Mutations in a minibinder against a MarR family regulator

The target is a MarR family winged helix-turn-helix transcriptional regulator from Bacillota.

Target sequence: MKNTKLTEKEFNIWTEWKRTCDDVFALVINETLPLTGLSAGDFGVLDRLIKEKSHKMRQIELSDSMGWSKSRLSHHLTRMEKRNLITREPILGGIMIVLTEEGKTQITNAQPIMADAIKKYFLDYLTEDDYKAIERLADILPKFDFRK

Starting binder sequence: SEDDELDREAEEIARQLFAKYGPHLAGFPLTDDIAADLVDDFLPHLGPEAEPRMFDPEFERRAIAYLRALLARR

Modelled complex:
Amino acid sequence: MKNTKLTEKEFNIWTEWKRTCDDVFALVINETLPLTGLSAGDFGVLDRLIKEKSHKMRQIELSDSMGWSKSRLSHHLTRMEKRNLITREPILGGIMIVLTEEGKTQITNAQPIMADAIKKYFLDYLTEDDYKAIERLADILPKFDFRK
Amino acid sequence: SEDDELDREAEEIARQLFAKYGPHLAGFPLTDDIAADLVDDFLPHLGPEAEPRMFDPEFERRAIAYLRALLARR
């Protein structure tokens, strides 16, 4: 039986990367959730929809953009629909997710609050070289494929 | 048993959520929908094999109940 091992340095990079990402995300959500009433998933869906000129996206495009399985997104959208934040419209070849007026109001109020928190806990710490490194890693690292 | 395993997993996720979010949620009226979103958002951090738990209503109910208990004990 072959036992693959990490060096101490490799283990530290792995564990610190995961911990840092988790901590930054938690700090942002901890500050914003009480102010907005939106979960991270709520914000992620609404922010993508409002940024589309039409204020709607195909469900598969939204799933790909968020890095979520179709099942996870559909489950979350069901809760959002009950709160009248989005609607789902059947279309040829799929489902269109459409921003409601209530959803528009909620995301418009939330965007500056979320932006301040993201800057405070993440972006304000970055140099330009850090931005380039993050963009490169996002480009070269593998992505989970939910279509299998 | 499967019931004991379900309960143990629900308690564990609640403890991890409380460690990460608990101090900042004090006084916030945590609705069941928001609590379910927190559970669902956290499950993938445990690995992709944990994701099916978000479709198990009994798991979510127990996880939310444990989380509320932790928030109340402060």
């Amino acid at each position: 039986m072959k036992n693959t091992k990490l060096t101490e340095k490799e283990f530290n990079i792995w564990t610190e990367w995961k911990r840092t990402c988790d901590d930054v995300f938690a700090l942002v959500i901890n500050e914003t959730l009480p102010l907005t009433g939106l979960s991270a998933g709520d914000f992620g869906v609404l922010d993508r929809l409002i940024k589309e000129k039409s204020h709607k996206m195909r469900q598969i495009e939204l799933s790909d953009s968020m890095g979520w399985s179709k099942s996870r997104l559909s489950h979350h959208l069901t809760r959002m629909e009950k709160r009248n934040l989005i609607t789902r419209e059947p279309i040829l070849g799929g489902i269109m997710i459409v921003l409601t007026e209530e959803g528009k109001t909620q995301i418009t109020n939330a965007q500056p609050i979320m932006a301040d928190a993201i800057k405070k806990y993440f972006l304000d710490y970055l140099t330009e070289d850090d931005y380039k490194a993050i963009e490169r890693l996002a480009d070269i690292l593998p992505k989970f494929d939910f279509r299998k | 048993s499967e019931d004991d395993e379900l309960d143990r997993e629900a308690e564990e996720i609640a403890r991890q959520l409380f460690a990460k979010y608990g101090p900042h949620l004090a006084g916030f009226p945590l609705t069941d929908d928001i609590a379910a979103d927190l559970v669902d958002d956290f499950l993938p951090h445990l690995g992709p094999e944990a994701e099916p738990r978000m479709f198990d209503p009994e798991f979510e109910r127990r996880a939310i109940a444990y989380l509320r208990a932790l928030l109340a004990r402060r």

All structures and outcomes here are computed from a structural model, so they are plausible predictions that no measurement has confirmed.

1. K20Y + L38N alters two contacts of the starting binder, the first parent. K20, in helix 1, rests against target A26 and makes a backbone hydrogen bond to target N30, while L38, in helix 2, touches target L33. The variant is far inferior by the score and cannot be placed reliably on the target. Polar asparagine probably suits L33 poorly, although either mutation could be responsible.

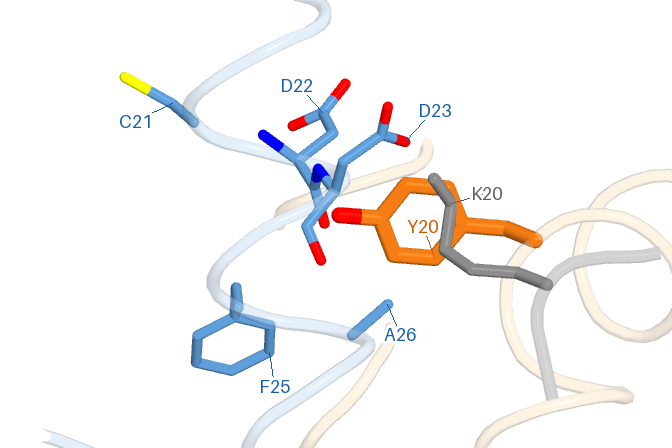
K20Y laid onto the parent's pose near target D22, F25 and A26, with the old side chain gray, the new one orange and target residues blue. Here and below, any dashes link polar atoms that lie close in one sampled model; the text follows the consensus of the predictions, so the two can differ.

2. D37E + D40S changes two acids in helix 2. D37 hydrogen-bonds to target S39 and H76 and forms salt bridges with target R79 and R83, close to the like-charged target D42. Binder D40 engages target H75 and R79. By the score, the variant is far inferior, and its position is uncertain. Glutamate's extra methylene may push the carboxylate out of its network, while serine gives up a charge.

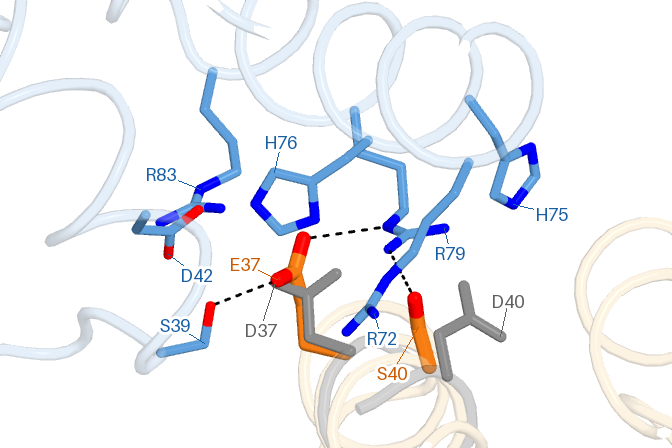
D37E + D40S with target S39, D42, H75, H76, R79 and R83.

3. In D33P + I34E + M54Q, the original D33 grazes target R79 and R83, and I34 lies against target L33. M54, in helix 3, rests on target R72 and makes a backbone hydrogen bond to target H75. The score marks this variant as greatly inferior, and no dependable complex emerges. A charge beside the target's leucine is one plausible cost among the three changes.

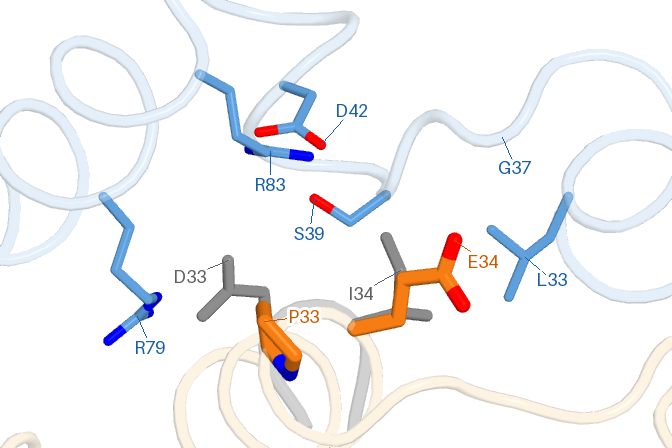
D33P + I34E laid onto the parent's pose near target L33, R79 and R83.

4. F28Y + D37E + E51W replaces a loop phenylalanine lying on target L33 and P34, the aspartate paired with target R79 and R83, and a helix 3 glutamate hydrogen-bonded to target S69. The result is far inferior by the score, with its contacts unresolved. The lengthened acid at position 37, shared with variant 2, is a suspect, as is the bulky tryptophan.

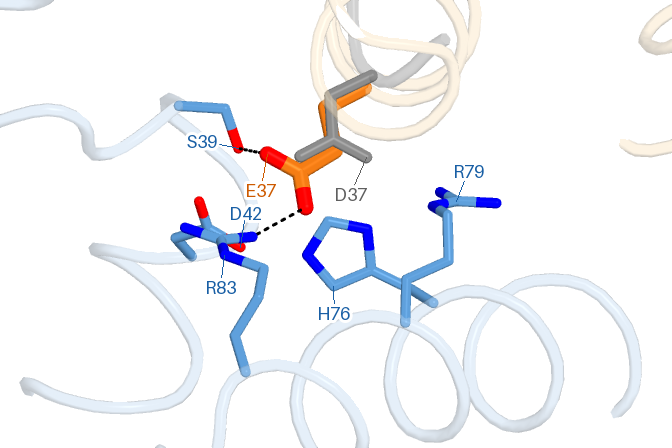
D37E with target S39, D42, H76, R79 and R83.

5. D37Y + F55M removes the same aspartate from its polar network, along with a helix 3 ring that touches target S71 and H75. Far inferior by the score, the variant has no well-defined placement. Tyrosine cannot form the aspartate's salt bridges, and flexible methionine may substitute poorly for a flat ring.

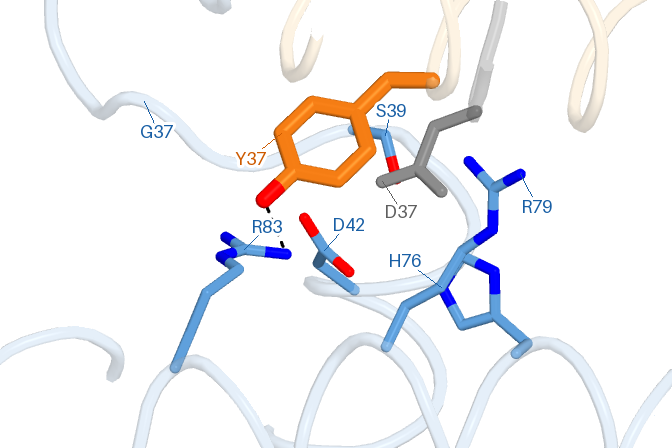
D37Y among target S39, D42, H76, R79 and R83.

6. F28Y + R74A adds a hydroxyl to the ring on target L33 and P34 and trims the binder's terminal arginine, which has no lasting target contact. The variant is superior by the score and becomes the parent. Y28 keeps both partners, and A74 makes no regular contact. The contacts do not explain the gain, but F28Y now seems an unlikely cause of the loss in variant 4.

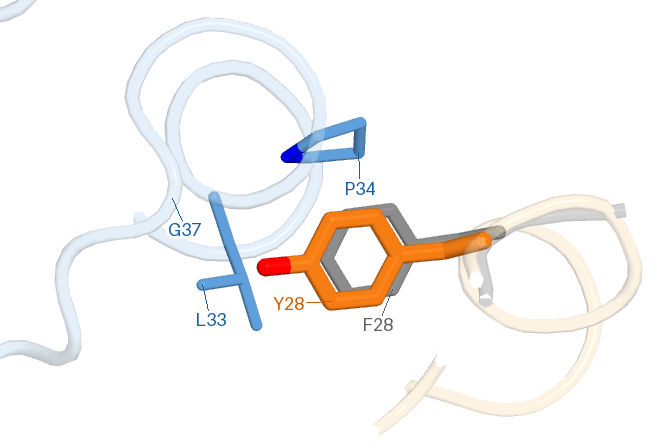
F28Y beside target L33, P34 and G37.

7. A36P + D41E acts on helix 2, where A36 touches target R79 and D41 forms a salt bridge with target R72. Against the new parent, it is far inferior by the score, and the model finds no trustworthy arrangement. Proline may distort the helix just before binder D37, and the longer acid may meet its arginine less well.

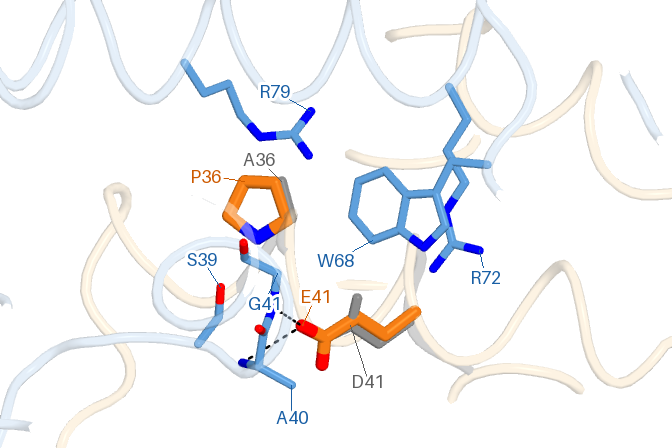
A36P + D41E with target S39, A40, R72 and R79.

8. D40V + M54E + F55E exchanges the acid paired with target R79 and two nonpolar residues that together cover target S71, R72 and H75. The score rates the variant far inferior, and its docking is uncertain. Although acids might seem suited to the arginine, this patch probably favors nonpolar cover. The charge lost at binder position 40 could also account for the result.

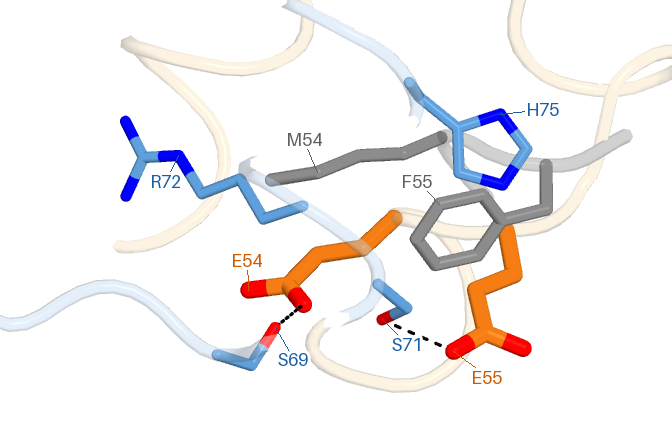
M54E + F55E with target S69, S71, R72 and H75.

9. H24Y + D37Y puts tyrosines in place of a helix 1 histidine touching target N30 and the aspartate bonded to target S39, H76, R79 and R83. It is greatly inferior by the score and yields no reliable contacts. As in variant 5, a large neutral ring probably fits the aspartate's site badly, so little can be said about H24Y.

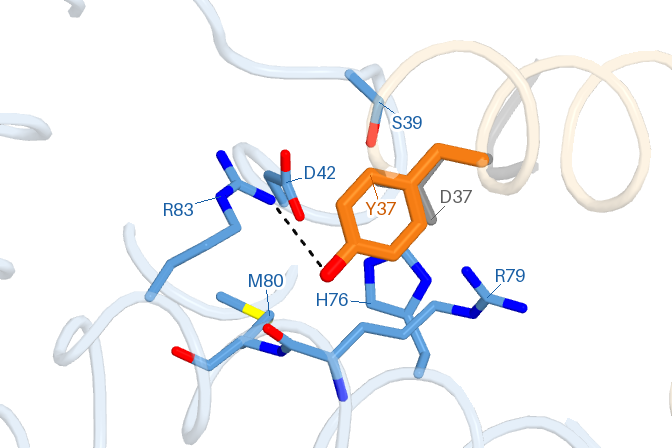
D37Y with target S39, H76, R79, M80 and R83.

10. D41P + F55L changes two partners of target R72: the acid that pairs with it, and the ring that also touches target S71 and H75. By the score this pair is far inferior, leaving the binder's orientation in doubt. Proline removes the charge and likely disrupts helix 2, which obscures whether leucine could serve at position 55.

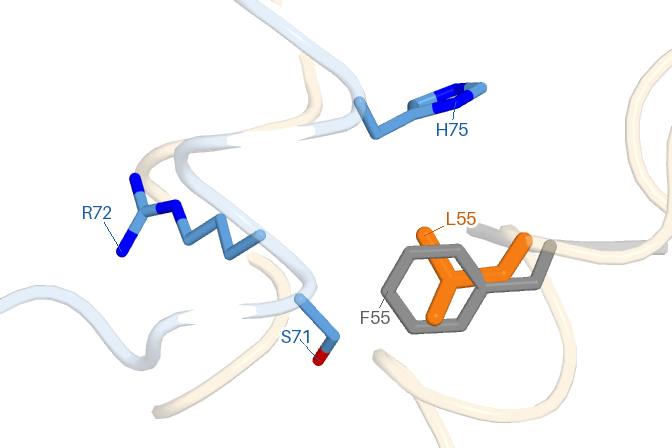
F55L with target S71, R72 and H75.

11. K20E + Y28D introduces acids where lysine meets target A26 and N30 and tyrosine covers target L33 and P34. The variant proves far inferior by the score, without a convincing bound structure. E20 may be repelled by nearby target D22 and D23, and aspartate offers little surface to a nonpolar patch.

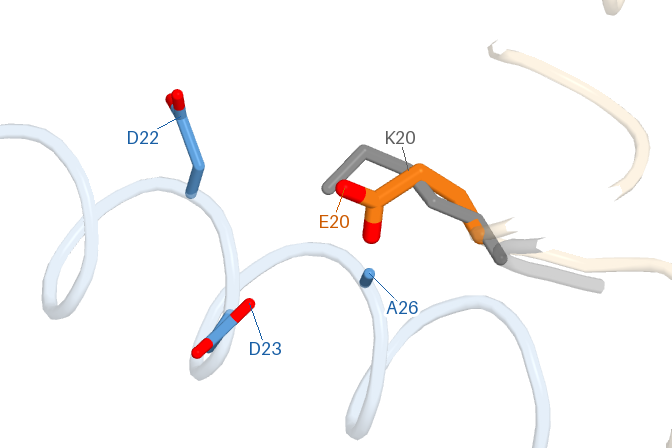
K20E near target D22, D23 and A26.

12. K20L + L38N revisits the lysine beside target A26 and N30 and the leucine on target L33. The outcome is far inferior by the score, and the new contacts cannot be assigned. Sharing L38N with variant 1 suggests that this leucine matters, perhaps also for the binder's fold, but both variants lose K20 too.

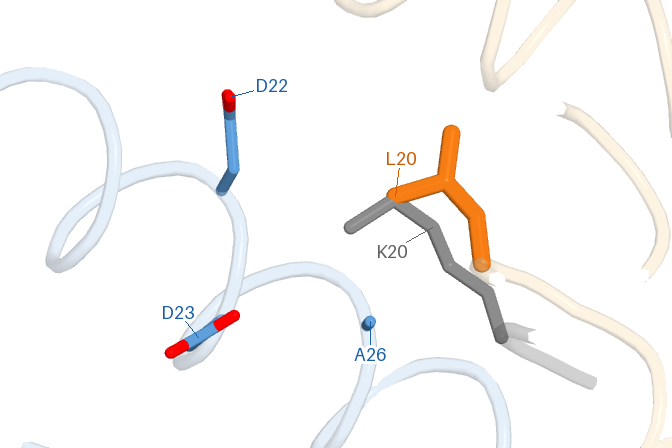
K20L laid onto the parent's pose near target D22, D23 and A26.

13. Y28D + D40V replaces the ring on target L33 and P34 with an acid, and the acid at target R79 with a branched hydrocarbon. The score finds it far inferior, and no clear docking results. Each site probably receives unsuitable chemistry, though their separate costs are unknown.

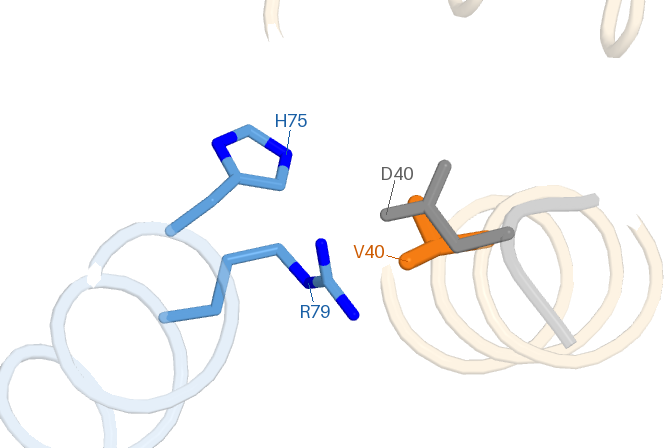
D40V with target H75 and R79.

14. K20H + D37N + F55Y alters the binder's contacts with target A26 and N30, with the network around target H76 and R79, and with target S71, R72 and H75, respectively. This combination is greatly inferior by the score, and its placement is unreliable. Asparagine keeps aspartate's size without its charge, hinting that charge matters at position 37, although the other mutations may contribute.

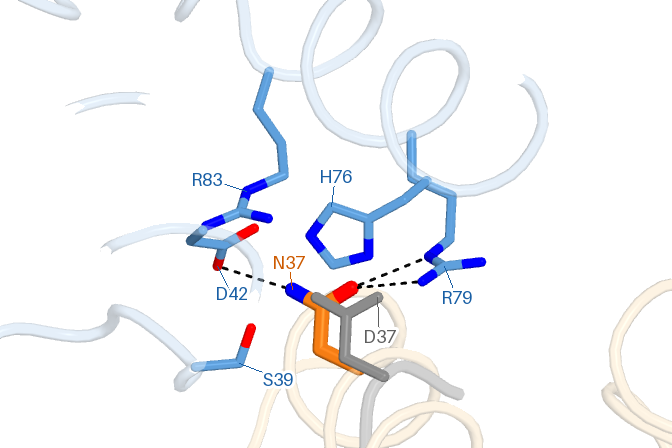
D37N with target S39, D42, H76, R79 and R83.

15. H24N + P44A changes the histidine against target N30 and a helix 2 proline that only brushes target R72. Far superior by the score, the variant becomes the parent. N24 and A44 keep those same contacts, while binder P48 newly meets target F144. Alanine may regularize helix 2 and shift the start of helix 3, and the compact asparagine may fit N30 better. Neither mutation is tested alone.

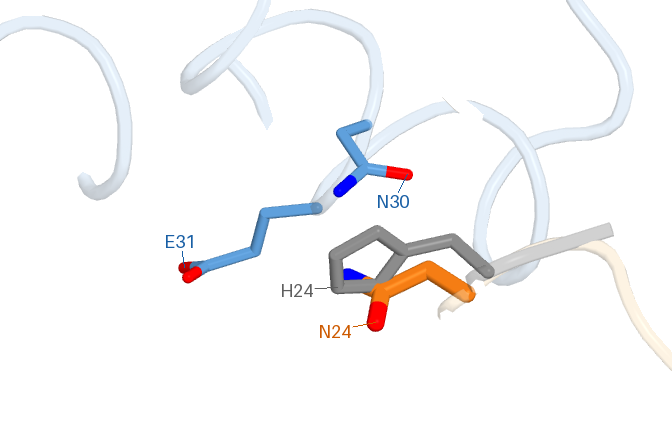
H24N beside target N30 and E31.

16. E2D + I13V + F42E mutates two residues in helix 1 and one in helix 2, none in sustained contact with the target. The variant is superior by the score, and all three mutations pass into the parent. The new residues likewise make no lasting contact, and binder K20 ceases to rest on target A26. These contacts leave the gain unexplained.

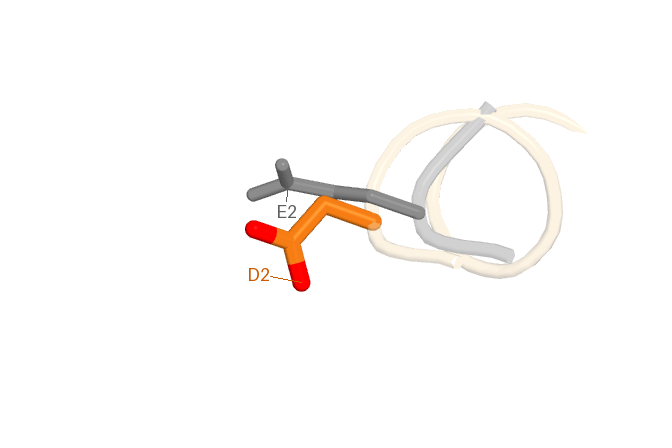
E2D, with no target residue close enough to be drawn.

17. E51I + F55S replaces the glutamate hydrogen-bonded to target S69 and the ring over target S71, R72 and H75. By the score it is far inferior to the parent. I51 touches target F146 and S55 hydrogen-bonds to target S71, but binder M54 loses its backbone hydrogen bond to target H75. The new contacts apparently cannot compensate for the lost bonds and the ring's broad cover.

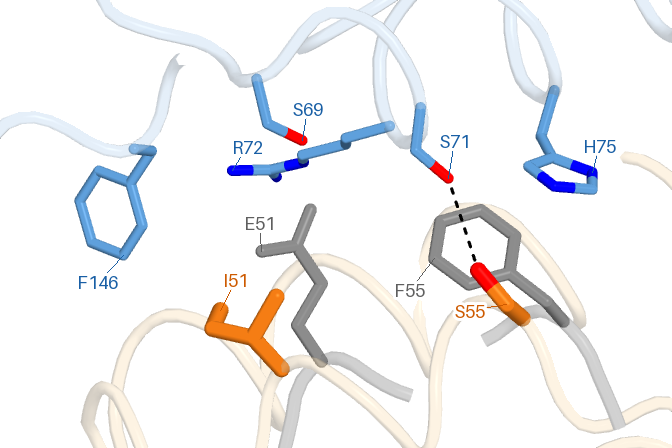
E51I + F55S with target S69, S71, R72, H75 and F146.

The best design is variant 16, which carries E2D + I13V + H24N + F28Y + F42E + P44A + R74A. It is far superior to the starting binder by the score, and its interface is predicted with confidence.

Final sequence: SDDDELDREAEEVARQLFAKYGPNLAGYPLTDDIAADLVDDELAHLGPEAEPRMFDPEFERRAIAYLRALLARA

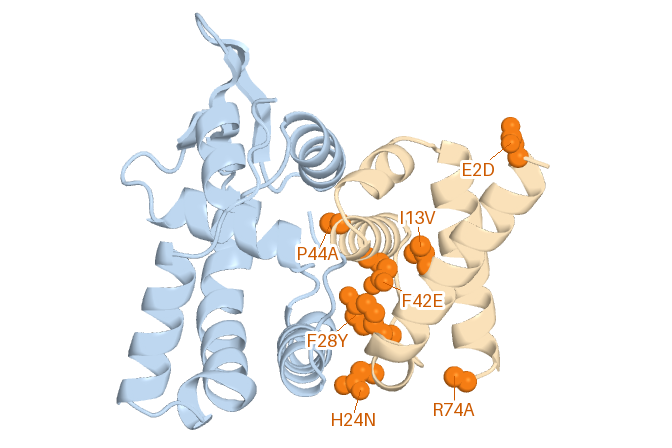
The final complex, with the target pale blue, the binder pale orange and side chains that differ from the start as orange spheres.

The predictions favor short acids along binder helix 2, facing the target's arginines. D37 bonds to target S39, H76 and R79, D40 pairs with target R79, and D41 with target R72. Position 37 has the most evidence: every variant with glutamate, asparagine or tyrosine there is far inferior, though each carries other mutations.

On either side, the predictions favor nonpolar cover: an aromatic ring at binder position 28 against target P34, I34 against target L33 with L38 retained, and M54 and F55 over target R72 and H75. At the edges, binder K20, Y21 and a compact N24 gather around target N30, while binder H45 and E51 hydrogen-bond to target D22 and S69, respectively. Asparagine at binder position 24 together with alanine at 44 gives the largest predicted step forward.

The changes to avoid, judging from mutations made in combination, are new prolines in helix 2, lengthening or neutralizing its interface acids, and placing charged or small polar side chains at the nonpolar contacts.